Scientist: The target is a phytocyanin domain, a cupredoxin from Helianthus annuus, with this sequence: MTSLKLNLVVVTTIVVAYLHFPTTMASNNWIVGGPRGWIVPPNPDYYESWKKGKEFFNSDEYWFVFKNRSHNVIDVNKEAFDACDPNKDTNATYITETRTRGVVFMTAGIKYLICSHHCSKGHKIMIDVKESKEEW

The starting design is a 69-residue minibinder: QYIFNFSDEKDLIYYIKNFKRIIKELKEAQELGPPFGVGADEDDFKDMIEVLKEEIKELKKKLKKLRSQ

Where does it sit?

Colleague: Its opening loop pairs with the target's backbone at Gly102 and Val104. Its two helices cover target Ile31, Trp63 and Val65, and the loop between them lies against target Pro35 and Arg36. These structures and all the outcomes are predictions, so experiments might disagree.

Scientist: What happens on mutating the binder's isoleucine 22 to phenylalanine?

Colleague: Ile22, in the first helix, rests on target Ile31. The mutation is favored by the calculation and becomes the baseline. The ring keeps that contact and reaches target Asn29 and Trp63, so it probably fills this patch more completely.

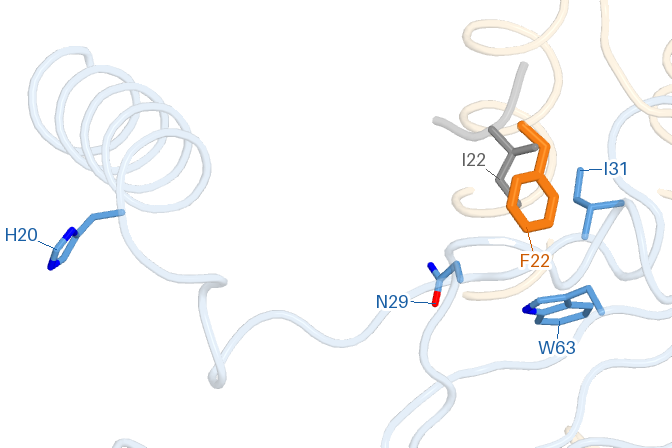
Isoleucine 22 to phenylalanine, with the old side chain gray, the new one orange, and target Asn29, Ile31 and Trp63 blue. Here and below, any dashes link polar atoms that lie close in one sampled model; the text goes by what most predictions agree on, which may be fewer bonds.

Scientist: And taking that phenylalanine 22 to leucine?

Colleague: Phe22 spans target Asn29, Ile31 and Trp63. The change is computed to be neutral, so phenylalanine stays. Leucine loses Trp63 but keeps the other two. The advantage over isoleucine may therefore lie in reaching Asn29, or in avoiding a branch next to the helical backbone.

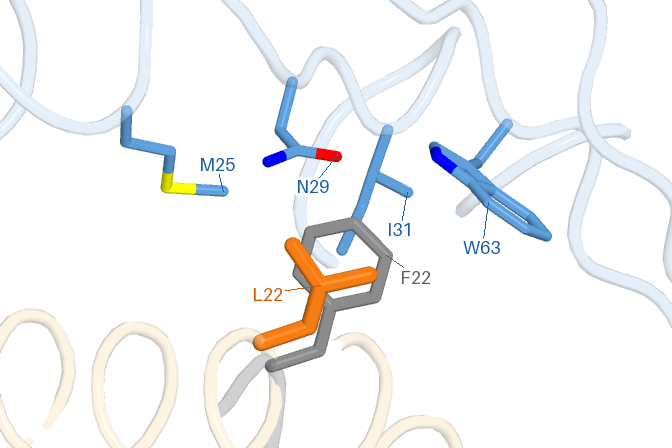
Phenylalanine 22 to leucine, beside target Asn29, Ile31 and Trp63.

Scientist: How about phenylalanine 6 to leucine together with phenylalanine 45 to tyrosine?

Colleague: Phe6, in the opening loop, lies against target Arg99 and Arg101, while Phe45, in the second helix, touches target Pro35. The pair is computed to be favorable, and both enter the baseline. Each new residue keeps the same partners. Binder Tyr15 gains contact with target Arg101, and binder Val38 lets go of target Pro35 and Arg36. These contacts offer no clear explanation, and neither mutation can be credited alone.

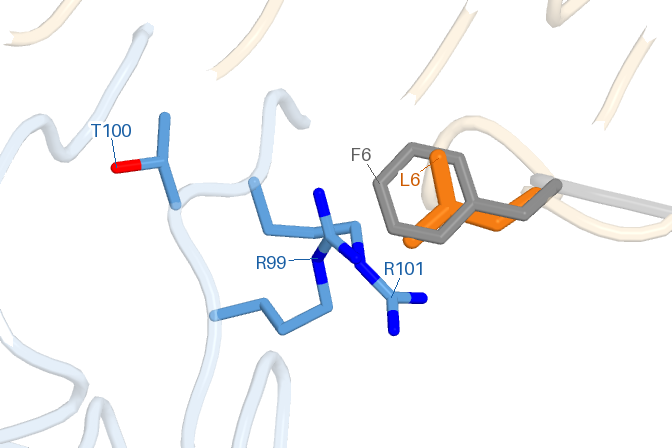
Phenylalanine 6 to leucine, near target Arg99, Thr100 and Arg101.

Scientist: What does aspartate 44 to glutamine do?

Colleague: Asp44, in the second helix, forms a salt bridge with target Arg36. This variant is disfavored by the calculation, and aspartate remains. Glutamine still touches the arginine but carries no charge, so the lost pairing is the likely cost. Binder Ala40 also loses contact with that arginine.

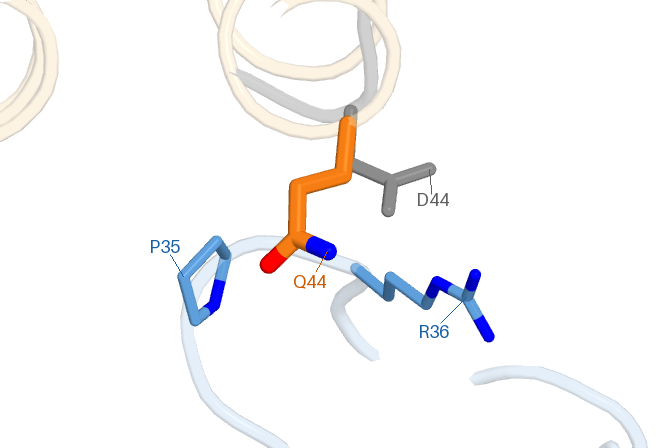
Aspartate 44 to glutamine, with target Pro35 and Arg36.

Scientist: What about reversing a charge, with arginine 21 to glutamate?

Colleague: Arg21, in the first helix, only grazes target Asn29. The calculation favors neither version, leaving the baseline unchanged. Glutamate finds no lasting partner on the target, which suggests the position is too peripheral for its charge to matter much.

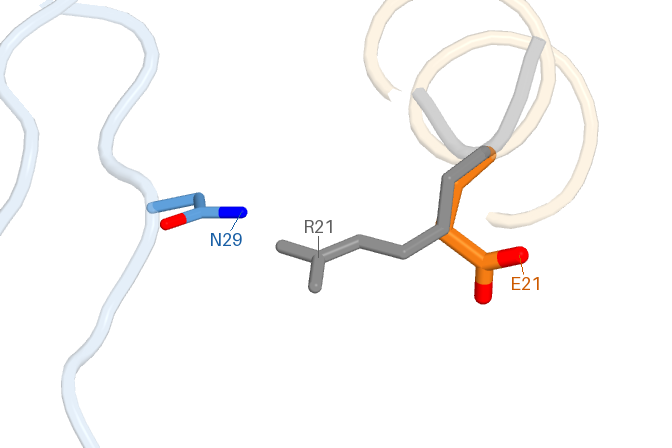
Arginine 21 to glutamate, near target Asn29.

Scientist: And leucine 52 to valine?

Colleague: Leu52 sits in the second helix against target Val65. Shortening it is computed to be neutral, and leucine is kept. Valine hardly reaches Val65, so close packing at this spot seems to contribute little.

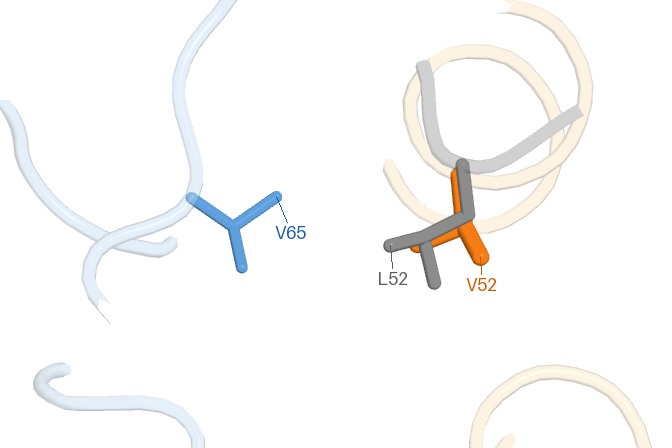
Leucine 52 to valine, opposite target Val65.

Scientist: In the loop between the helices, how does valine 38 to alanine fare?

Colleague: Val38 leans on the rings of target Tyr46 and Trp50. The variant is neither favored nor disfavored, so valine stays. Alanine gives up those contacts, while its backbone makes a hydrogen bond to target Arg36. One interaction may offset the other.

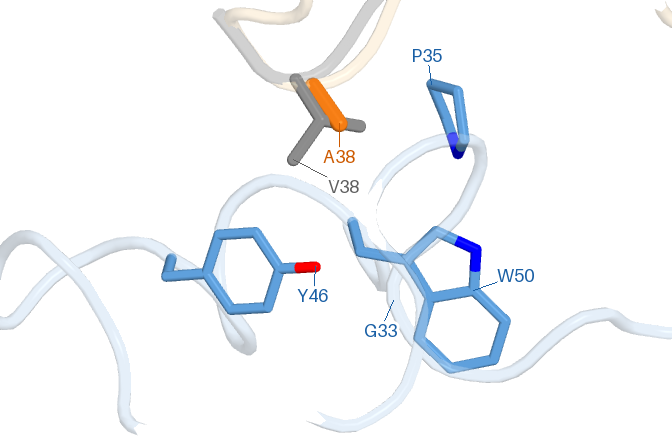
Valine 38 to alanine, among target Pro35, Tyr46 and Trp50.

Scientist: Suppose tyrosine 15 to glutamine comes with glutamate 55 to tyrosine?

Colleague: Tyr15, in the first helix, touches target Trp63 and Arg101 and hydrogen-bonds to the backbone of target Thr100. Glu55, in the second, makes a salt bridge with target Arg99. The combination is strongly disfavored by the calculation, and neither mutation is kept. The binder sits differently, with Gln15 at target Ala26 and Ser27, and Tyr55 on target Ile14. Removing an aromatic contact and a charge pair together probably undermines the original placement, though their shares cannot be separated.

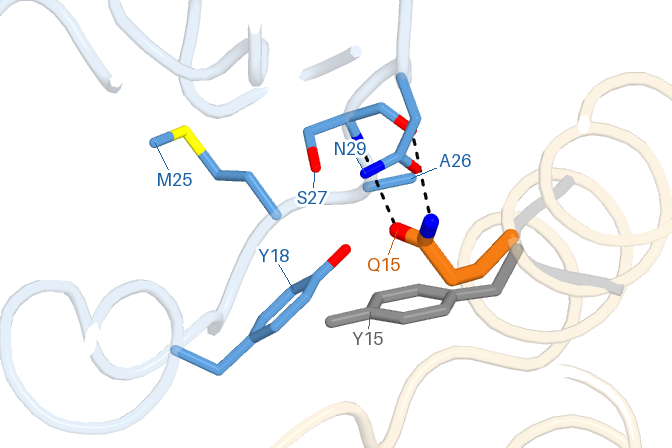
Tyrosine 15 to glutamine, with the old binder laid onto the new pose near target Met25, Ala26 and Ser27.

Scientist: What about phenylalanine 4 to leucine plus valine 51 to glycine?

Colleague: Phe4, in the opening loop, nestles among target Glu61, Trp63, Gly102 and Val104, and its backbone pairs with that of Gly102. Val51, in the second helix, touches target Lys67. This variant is computed to be highly unfavorable, so the baseline stands. Leu4 keeps the same partners, but Gly51 only brushes target Asn68, and the binder shifts, its Leu6 and Tyr15 leaving target Arg101. Leucine may fill the space less well, and glycine may loosen the helix. Either or both could be responsible.

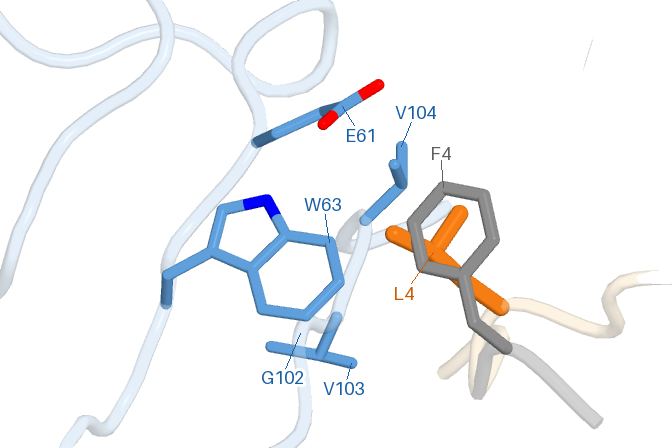
Phenylalanine 4 to leucine, among target Glu61, Trp63, Gly102 and Val104.

Scientist: And glutamate 55 to arginine, on its own?

Colleague: Glu55 pairs with target Arg99. Reversing its charge is strongly disfavored, and glutamate stays. The calculation cannot place this binder reliably, so there are no new contacts to trust. Repulsion in place of attraction at Arg99 is a plausible cause.

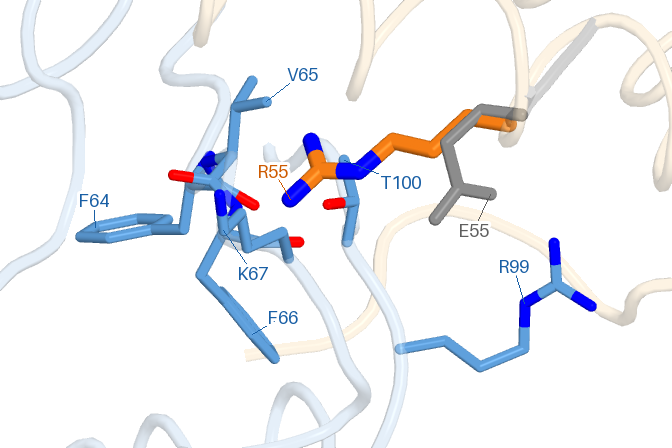
Glutamate 55 to arginine, with the variant laid onto the earlier design's pose near target Lys67, Arg99 and Thr100.

Scientist: Back in the opening loop, what comes of isoleucine 3 to tyrosine?

Colleague: Ile3 lies against target Ile95 and Arg101. The mutation is computed to be unfavorable and is dropped. Tyrosine keeps Ile95 but trades Arg101 for target Thr93, and binder Leu6 and Tyr15 lose that arginine too. The bulkier ring appears to disturb the packing around it.

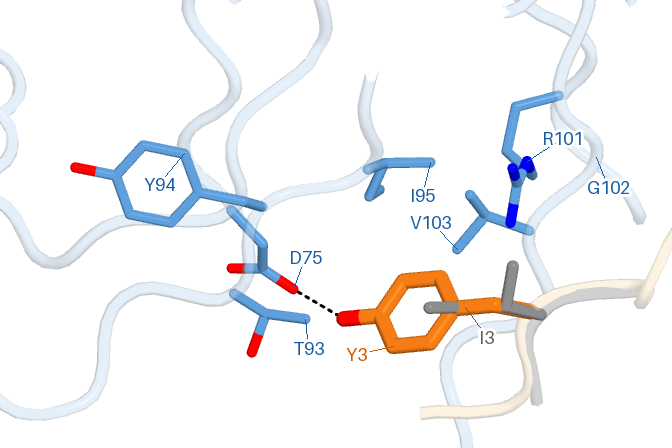
Isoleucine 3 to tyrosine, beside target Thr93, Ile95 and Arg101.

Scientist: How does glutamate 55 to aspartate compare with the baseline?

Colleague: This shortens the side chain that pairs with target Arg99 while preserving its charge. It is heavily disfavored by the calculation, so Glu55 remains. The binder adopts another pose, where Asp55 pairs with target Arg101 and lies near the like charge of target Glu61. Taken with the arginine variant, this suggests the position needs both negative charge and glutamate's reach.

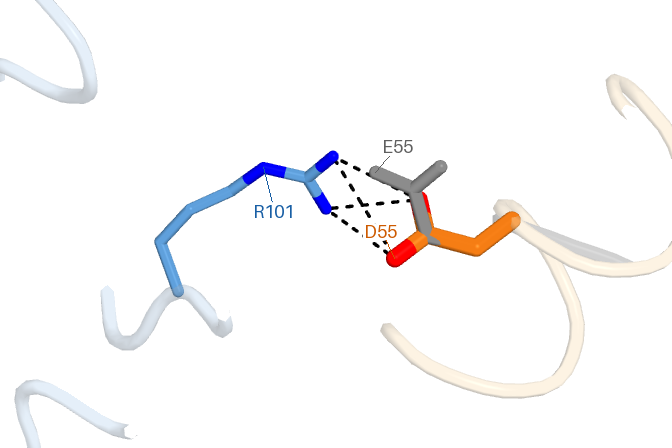
Glutamate 55 to aspartate, with the old binder laid onto the new pose beside target Arg101.

Scientist: What about asparagine 18 to valine?

Colleague: Asn18, in the first helix, hydrogen-bonds to target Asn29 and touches target Trp63. Valine is favored by the calculation and joins the baseline. It loses the hydrogen bond but stays on Trp63. A nonpolar side chain probably suits that ring better than an amide, which is costly to pull out of water.

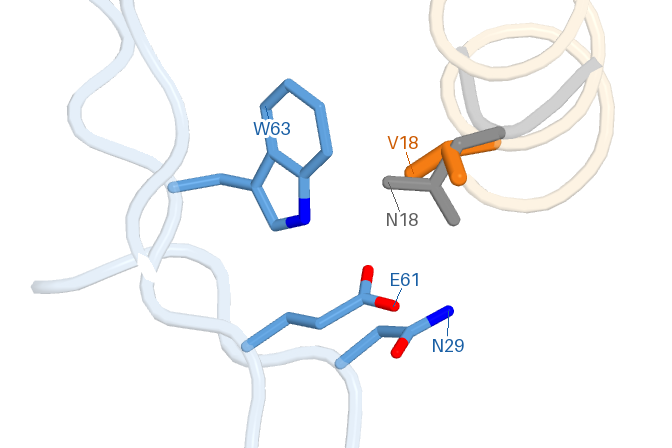
Asparagine 18 to valine, with target Asn29, Glu61 and Trp63.

Scientist: And glutamate 58 to leucine?

Colleague: Glu58, about a helical turn beyond binder Glu55, also forms a salt bridge with target Arg99. Replacing it is computed to be neutral, and the baseline holds. Leucine makes only glancing contact with the arginine, so this bridge appears dispensable.

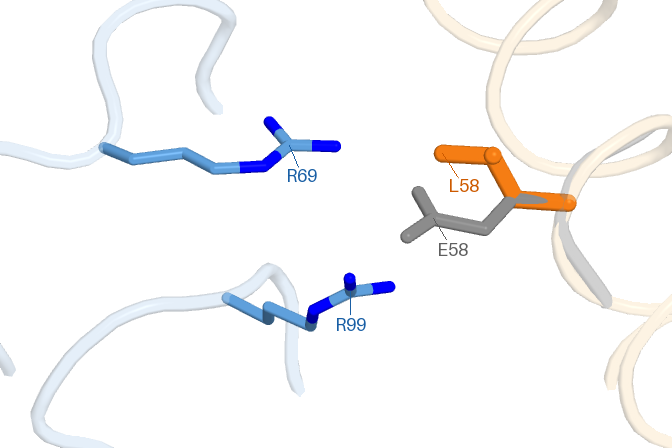
Glutamate 58 to leucine, near target Arg69 and Arg99.

Scientist: What if it is glutamate 58 to histidine?

Colleague: The starting contact is that same bridge to target Arg99. Again the calculation has no real preference, and glutamate is retained. Histidine lies against the arginine and hydrogen-bonds to it. With such different side chains faring alike, the position seems tolerant.

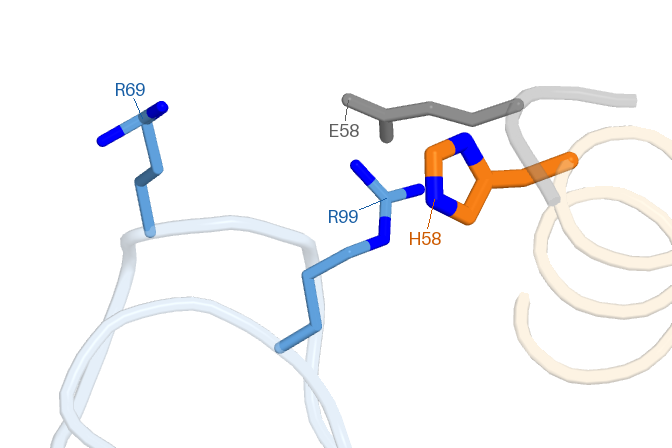
Glutamate 58 to histidine, near target Arg69 and Arg99.

Scientist: How does tyrosine 14 to histidine turn out?

Colleague: Tyr14, in the first helix, touches target Glu61 and hydrogen-bonds to it. The mutation is computed to be favorable and is carried forward. Histidine keeps both interactions, while binder Phe4 gains contact with target Val103 and a backbone hydrogen bond to target Arg101. Binder Val18 also reaches target Asn29. The smaller ring may let its neighbors settle closer.

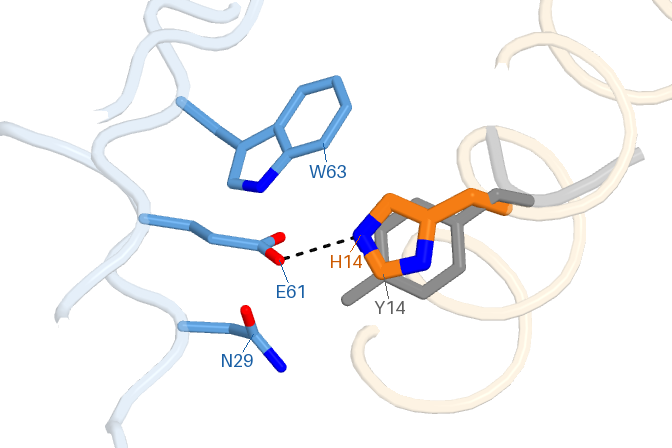
Tyrosine 14 to histidine, with target Asn29, Glu61 and Trp63.

Scientist: And leucine 6 to alanine?

Colleague: Leu6 rests against target Arg99 and Arg101. Trimming it is neither favored nor disfavored, so leucine stays. Alanine makes no persistent contact with the target, which implies that packing from this loop position adds little.

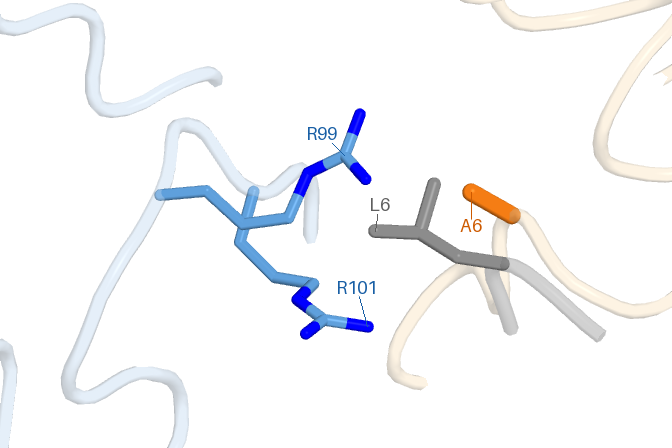
Leucine 6 to alanine, beside target Arg99 and Arg101.

Scientist: Which design is best overall?

Colleague: It is the current baseline: QYIFNLSDEKDLIHYIKVFKRFIKELKEAQELGPPFGVGADEDDYKDMIEVLKEEIKELKKKLKKLRSQ

It carries phenylalanine 6 to leucine, tyrosine 14 to histidine, asparagine 18 to valine, isoleucine 22 to phenylalanine and phenylalanine 45 to tyrosine. It is strongly favored by the calculation over the starting design, and its interface is predicted with confidence.

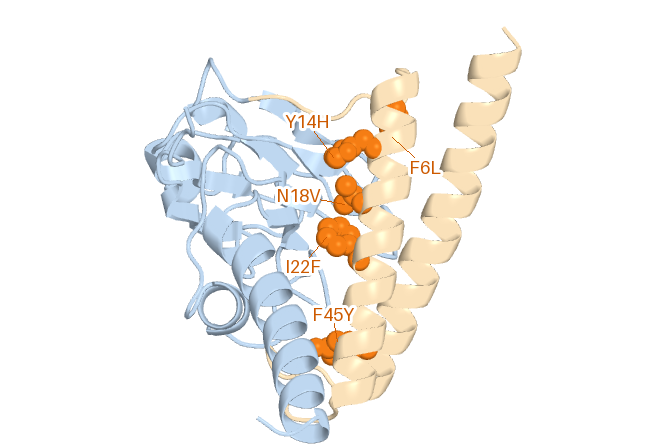
The whole final complex, with the target pale blue, the binder pale orange and the side chains that differ from the start as orange spheres.

Scientist: So what does this target want from a binder?

Colleague: The predictions favor nonpolar cover around target Ile31 and Trp63, with valine at binder position 18 and phenylalanine or leucine at 22. Beside that patch, they prefer histidine to tyrosine at 14, facing target Glu61. They also favor well-placed acids, with binder Asp44 meeting target Arg36 and, especially, binder Glu55 meeting target Arg99. The favored opening loop pairs with the target's backbone and keeps Ile3. Binder Phe4, Tyr15 and Val51 are prudent to retain, though the evidence comes only from paired mutations.

Binder positions 6, 21, 38, 52 and 58 tolerate the substitutions tried. The changes to avoid, on these predictions, are removing the charge at 44, shortening the side chain or reversing the charge at 55, and putting a bulky ring such as tyrosine at 3.